# Swapping side chains on a nanobody against an RHS repeat protein

The target is an RHS repeat domain-containing protein from *Snodgrassella alvi*.

Target sequence: MVHTRIDAAGRKLGFNYDAYGRLNTLINENGEHYQFQYDAADRLIEQTDLDGRKQQLSYDALNNVSAVHFAAVTTP

Starting nanobody, numbered sequentially along the chain: QVQLVESGGGLVQAGGSLRLSCAASGSISDAYQVGWYRQAPGKQRELVAAIHIYGIIDYADSVKGRFTLSRDNAKNTVYLQMNSLKPEDTAVYYCNVLQYGSYWGQGTQVTVSS

This is the structural model for those sequences.
Amino acid sequence: MVHTRIDAAGRKLGFNYDAYGRLNTLINENGEHYQFQYDAADRLIEQTDLDGRKQQLSYDALNNVSAVHFAAVTTP
Amino acid sequence: QVQLVESGGGLVQAGGSLRLSCAASGSISDAYQVGWYRQAPGKQRELVAAIHIYGIIDYADSVKGRFTLSRDNAKNTVYLQMNSLKPEDTAVYYCNVLQYGSYWGQGTQVTVSS
Repeated sequence: MVHTRIDAAGRKLGFNYDAYGRLNTLINENGEHYQFQYDAADRLIEQTDLDGRKQQLSYDALNNVSAVHFAAVTTP
Repeated sequence: QVQLVESGGGLVQAGGSLRLSCAASGSISDAYQVGWYRQAPGKQRELVAAIHIYGIIDYADSVKGRFTLSRDNAKNTVYLQMNSLKPEDTAVYYCNVLQYGSYWGQGTQVTVSS
């Protein structure tokens, strides 16, 4: 279910959680959004930025980010 | 990368108060989400309170009016003031920061006795 709030500048902002309460979407006033995907251990494994660029994350045995892989996504 | 250190947990009687702190090793002012989750024995972890990007704060219904989330960006620290504590608030409380990864503290135990 998308939650909507008004910031101090009067902008309508949205965010959505998955069934486990993790933030999966942030929506700006123009309807553009960040997206977040997690593994079963609640670690972020992929992030999509407003321009559609994706970052894929890998972790070491201590749950620290050990690598970030970038996928360039060209937007019009 | 961001490392998180939680403090402020403990044993408290019902009706009492605790203040949890989460100190970050770097700036969290640009995080997509900064907040607290909790997990009680035999239950799934649940969101307690979060500050989202642009400064909007969201609380779980079960804690509204009793818990207050705040942030000190100069100290890279997030606070959870917990008032009017109830035994059902007993849980391990985890700090979470979503910023170029999802980072978790090791948790701090809060125990509320009747």

Every structure and binding outcome here is a computational prediction rather than a measurement.

## CDR1, CDR2 and their neighbors

Round 1. Does Y32D+I56L make a better binder than the starting design?

Prediction: No, a poorer one. The binder's Y32, in CDR1, rests against target L26, Y34, F36 and Q47, and hydrogen bonds to Q47. Its I56, in CDR2, lies against target R5, D7 and L13. The variant cannot be placed reliably, so its contacts are unknown. A short, charged aspartate seems a poor substitute for a ring among hydrophobic neighbors, though I56L may also contribute.

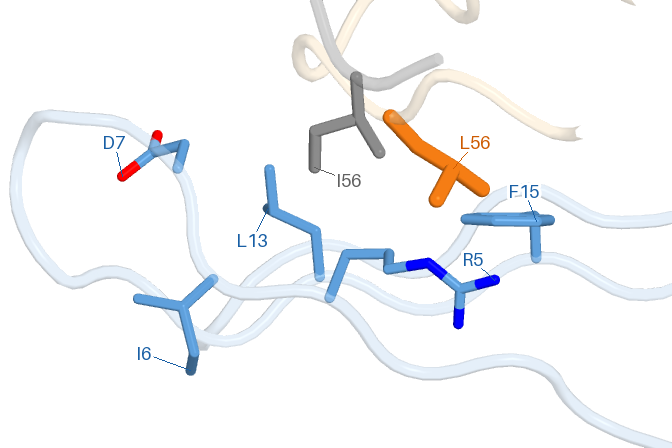
I56L laid onto the earlier pose near target R5, D7 and L13, with the old side chain gray, the new one orange and target residues blue. In every panel, a dashed line is a polar contact in that particular model; a bond that most other predictions lack is treated as absent in the text.

Round 2. If we introduce Y32D+D58R, does binding go down?

Prediction: Yes, it drops. The binder's D58, in CDR2, forms a salt bridge with target R5, leans on F15 and hydrogen bonds to Y17. Arginine would put like charges face to face. But Y32D is present again and no dependable pose emerges, so we cannot divide the blame.

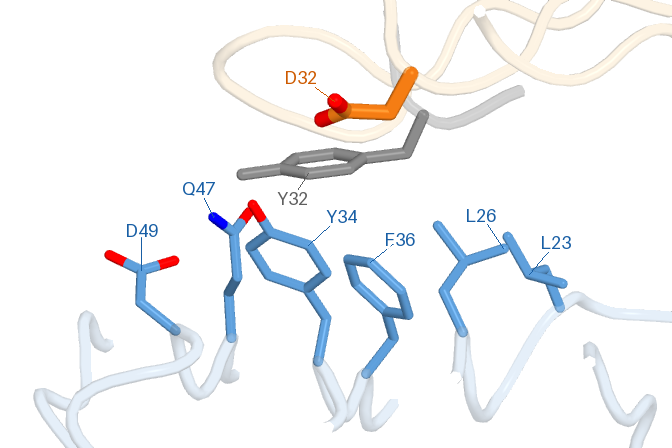
Y32D laid onto the earlier pose, beside target L26, Y34, F36 and Q47.

Round 3. Is the I53R variant expected to bind more strongly?

Prediction: Yes, it appears to. In CDR2, I53 sits against target L26, whereas R53 hydrogen bonds to target Y34. Arginine's reach and polar tip plausibly suit that tyrosine. Although the binder's Q1 loses touch with target V65, the I53R variant becomes the best design so far, and later rounds build on it.

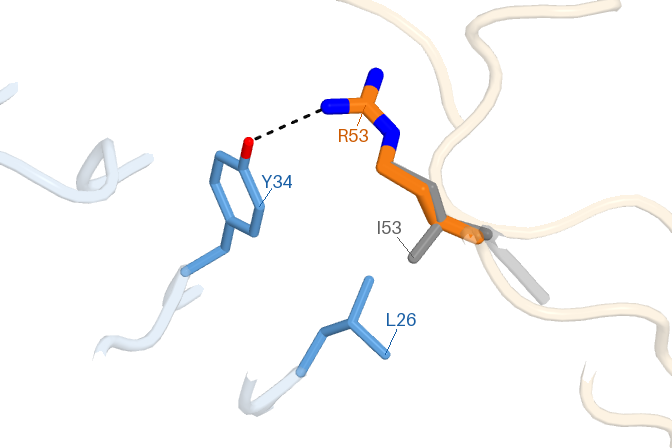
I53R with target L26 and Y34.

Round 4. Does Y32F+S102E retain, exceed or fall short of the binding of the best design so far?

Prediction: It falls far short. Y32F removes the hydroxyl from the ring beside target Q47. The binder's S102, in CDR3, only grazes target Y38, D42 and L44, and a glutamate there could crowd them or repel D42. With two swaps and no trustworthy pose, this round alone cannot identify the cause.

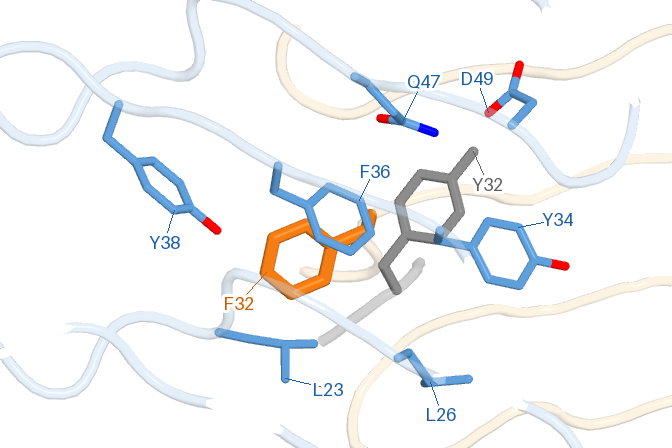
Y32F among target L26, Y34, F36 and Q47.

Round 5. Does the nanobody bind better with Y32K+Y54W?

Prediction: No, much worse. Lysine replaces the ring against target Y34 and F36 with a flexible, charged chain. Tryptophan adds bulk in CDR2, where the binder's Y54 meets target L13 and N28. Either could upset the fit, and the modelled complex is too uncertain to say which.

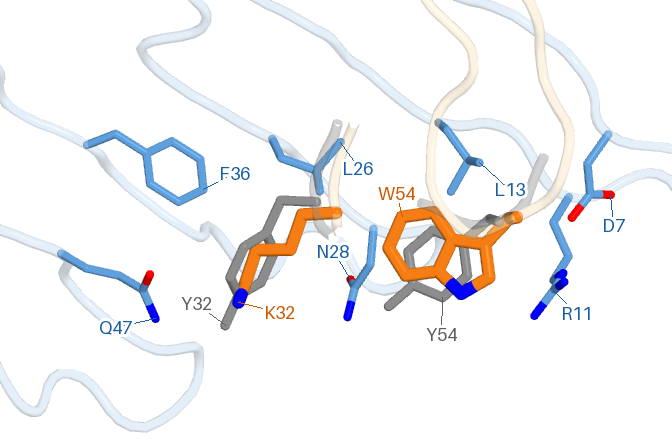
Y54W and Y32K with target L13, L26, N28, F36 and Q47.

Round 6. Is Y54L+Y100V a neutral change for binding?

Prediction: No, it is strongly detrimental. Leucine removes the binder's ring beside target L13 and N28. In CDR3, Y100 only skims target L44, Q47, Q55 and L57, but valine branches close to the backbone and might alter the loop's shape. No reliable pose is available to test either idea.

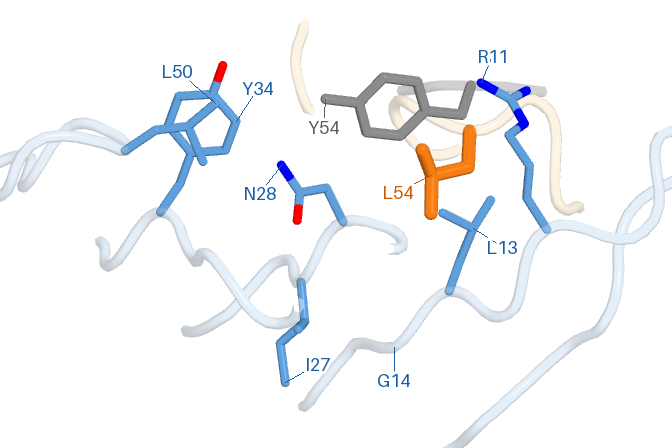
Y54L laid onto the earlier pose, near target L13, I27 and N28.

Round 7. Is the Y32H+Y54F version a better binder than the best design so far?

Prediction: No, a far poorer one. Both binder positions keep a ring, yet the variant finds no convincing placement. Histidine is smaller and more polar than tyrosine, which may suit target Y34 and F36 badly. Y54F also removes a hydroxyl from the ring beside target L13 and N28, so the cause remains open.

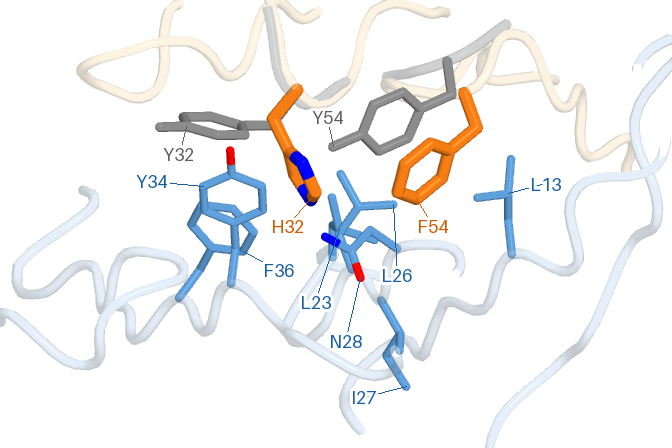
Y32H and Y54F laid onto the earlier pose, with target L13, L26, N28, Y34 and F36.

Round 8. If we introduce Y32F alone, does binding go down?

Prediction: No, it holds steady. The binder's F32 keeps its contacts with target Y34, F36 and Q47, but gives up L26 and the hydrogen bond to Q47. Elsewhere, the binder's I56 picks up target F15. The ring apparently matters more than the hydroxyl, which points to S102E, alone or in combination, as the trouble in round 4. The best design so far keeps Y32.

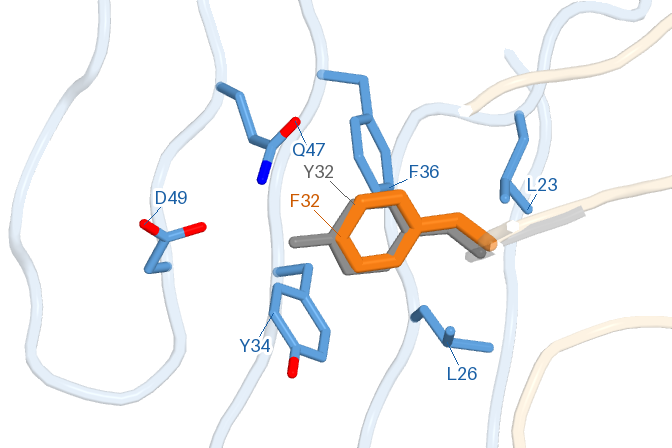
Y32F beside target Y34, F36 and Q47.

## The CDR2 face and the CDR3 loop

Round 9. Is the Y32F+H52F+Y100G variant expected to bind more strongly?

Prediction: Yes, it appears to. In CDR2, H52 lies against target F15 and Y17 and hydrogen bonds to Y17. F52 gives up that bond, keeps both aromatic neighbors and adds target L23, a sensible setting for a nonpolar ring. F32 behaves as in round 8, while G100 just brushes target L57 and V65. The binder's Q1 regains target V65, and its I56 loses target D7.

Since Y32F alone is neutral, the gain probably involves H52F, Y100G or both. All three swaps are carried forward.

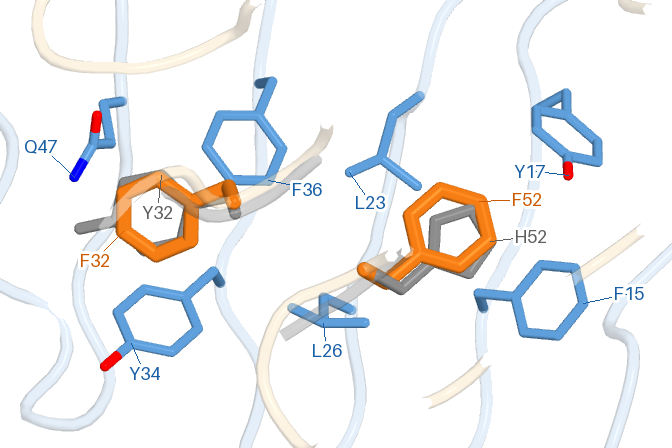
Y32F and H52F with target F15, Y17, L23, Y34 and F36.

Round 10. Does D58T+Y103H retain, exceed or fall short of the binding of the best design so far?

Prediction: It falls far short. Threonine cannot reproduce the salt bridge from the binder's D58 to target R5, and may miss the hydrogen bond to Y17. The binder's Y103, in CDR3, has only glancing contact with target V65. D58T is therefore the likelier culprit, but it is not isolated and the variant's pose is unresolved.

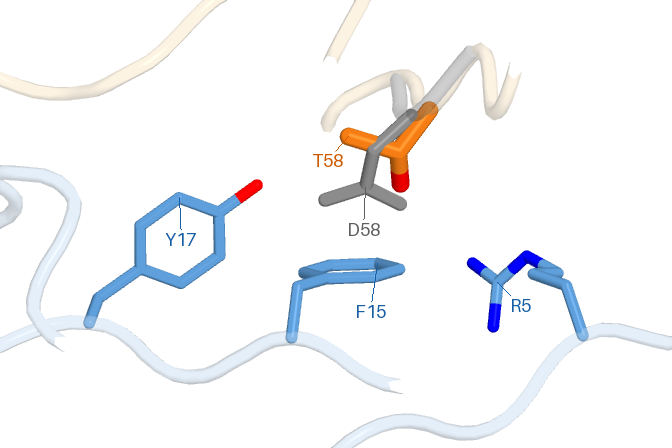
D58T laid onto the earlier pose, facing target R5, F15 and Y17.

Round 11. Does the nanobody bind better with F32L+Y54H+G101I?

Prediction: No, much worse. Leucine takes away the flat ring against target Y34 and F36. Histidine brings polarity to where the binder's Y54 now meets target L13, L26 and N28. Isoleucine adds bulk at G101, a flexible CDR3 position at the fringe of target L44 and L57. Without a credible pose, all three remain suspects.

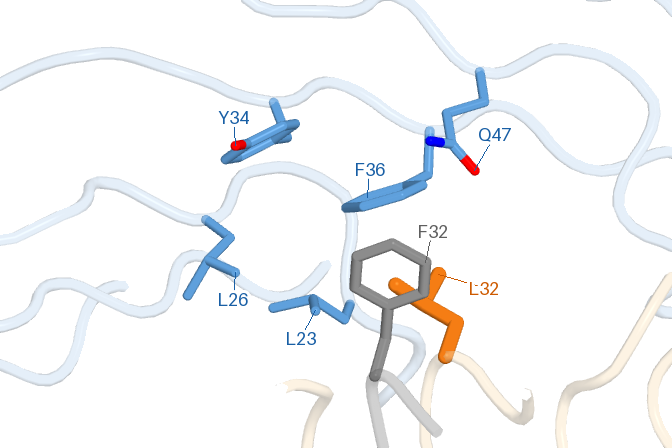
F32L near target L26, Y34, F36 and Q47.

Round 12. Is I57D+Q99L a neutral change for binding?

Prediction: No, it is beneficial. In CDR2, I57 hardly reaches target R5, while D57 makes a backbone hydrogen bond to it. Extra negative charge near an arginine may help, though no new salt bridge appears. Binder position 99, in CDR3, has no lasting target contact before or after, so the contacts cannot explain any part it plays. Both swaps join the best design so far.

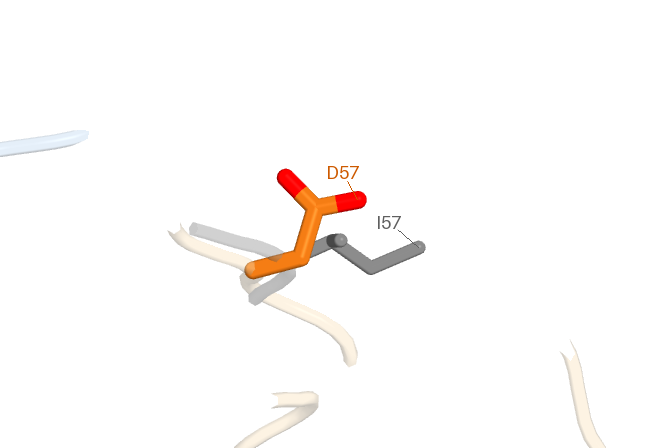
I57D, with no target residue close enough to be drawn.

Round 13. Is the Q33M+Y103W version a better binder than the best design so far?

Prediction: Yes, it is the better binder. In CDR1, both Q33 and M33 rest on target L23, but methionine is the more hydrophobic partner. Where the binder's Y103 only grazes target V65, the broader W103 settles against both Y59 and V65. Either swap could account for the gain, and both are kept.

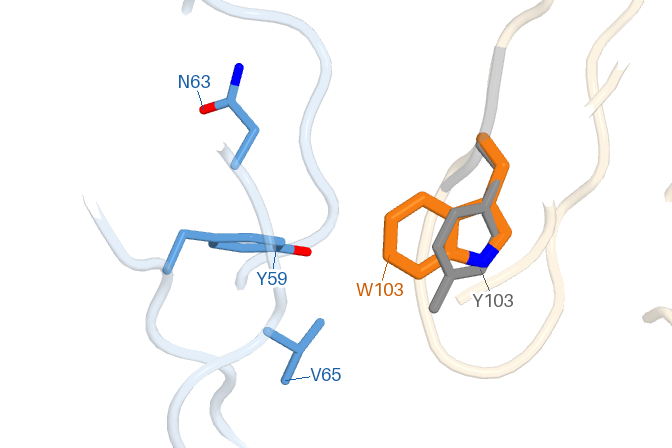
Y103W with target Y59, N63 and V65.

## Around target L13, F15 and L26

Round 14. If we introduce F52N, does binding go down?

Prediction: Yes, it drops sharply. The binder's F52 now nestles among target F15, Y17, L23 and L26, and with asparagine the complex can no longer be modelled convincingly. This single swap suggests that a small polar amide cannot cover the hydrophobic patch. Histidine and phenylalanine, which both support a pose here, each offer a ring.

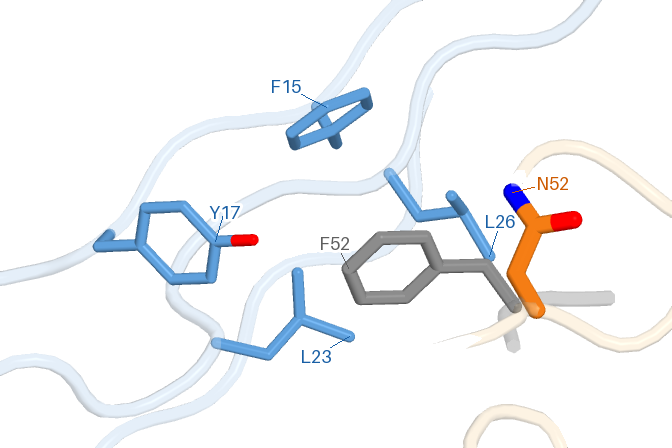
F52N laid onto the earlier pose, among target F15, Y17, L23 and L26.

Round 15. Is the Y54L+G100D variant expected to bind more strongly?

Prediction: No, it appears to bind more weakly. The binder's Y54 contacts target L13, L26 and N28, but L54 meets R11 instead. G100 skims target L57 and V65, and D100 only L57, bringing a charge near a hydrophobic side chain.

Other contacts shift too. The binder's F52 trades target L26 for L13, its R53 loses the hydrogen bond to target Y34, and its I56 leaves target F15. The binder's F32 gains target L26, and its framework W104 gains a hydrogen bond to the backbone of target D42. Neither swap is kept.

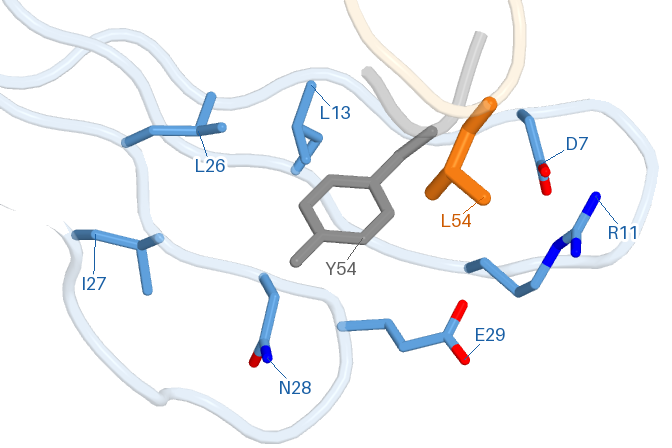
Y54L near target R11, L13, L26 and N28.

Round 16. Does Y54L alone retain, exceed or fall short of the binding of the best design so far?

Prediction: It retains it. The binder's L54 keeps target L13 and N28 but lets go of L26, which the binder's F32 picks up. The hydrogen bond from binder R53 to target Y34 disappears with no net cost, so it may not be the whole explanation for round 3.

Leucine's tolerance here implicates G100D in round 15 and, less firmly because the background differs, Y100V in round 6. The best design so far keeps Y54.

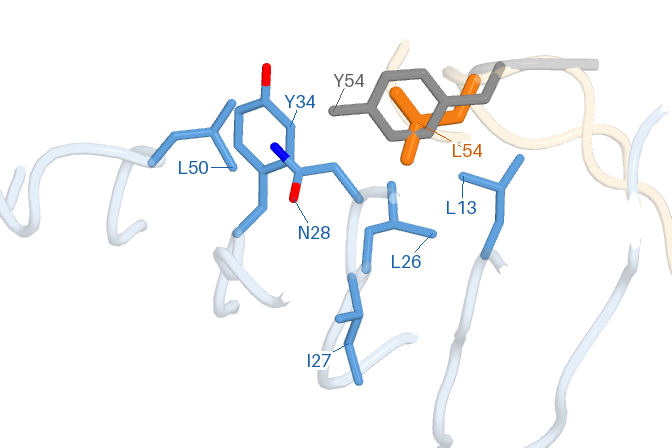
Y54L with target L13, L26 and N28.

## What this target wants from a binder

The best design overall comes from round 13 and carries Y32F+Q33M+H52F+I53R+I57D+Q99L+Y100G+Y103W. It is predicted to bind far better than the starting nanobody, with a confidently modelled interface.

Final sequence: QVQLVESGGGLVQAGGSLRLSCAASGSISDAFMVGWYRQAPGKQRELVAAIFRYGIDDYADSVKGRFTLSRDNAKNTVYLQMNSLKPEDTAVYYCNVLLGGSWWGQGTQVTVSS

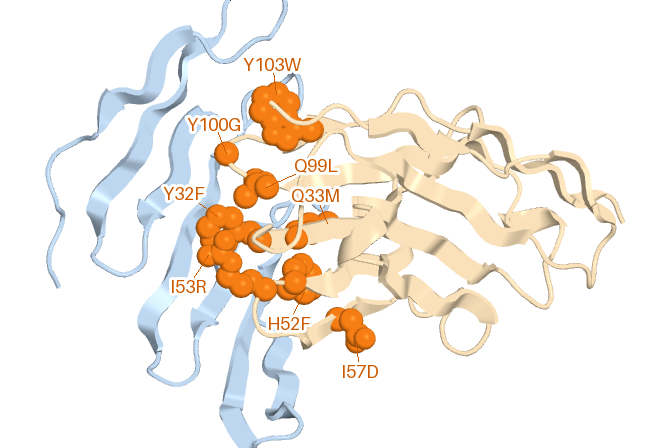
The whole final complex, with the target pale blue, the binder pale orange and side chains that differ from the start as orange spheres.

The predictions favor hydrophobic cover across the target's strands. Binder position 52 wants a ring over target F15, Y17, L23 and L26, and the best design uses phenylalanine. Position 32 takes tyrosine or phenylalanine against target Y34 and F36, and position 54 takes tyrosine or leucine against target L13 and N28. The binder's M33 and L98 cover target L23, and its W103 covers target Y59 and V65, although M33 and W103 are only tested together.

Among charged residues, the predictions favor arginine at binder position 53, near target Y34, and acidic residues near target R5: D58 for its salt bridge and, more tentatively, D57. The untouched framework contributes too, with binder R45 forming a salt bridge to target D42 and binder Y37 hydrogen bonding to the backbone of target G21.

The clearest thing to avoid is asparagine at binder position 52. The predictions also argue against glutamate at 102 and aspartate or valine at 100. Replacing D58, or putting aspartate, lysine, histidine or leucine at 32, fares poorly whenever tried, but always alongside other swaps, so those warnings are less certain.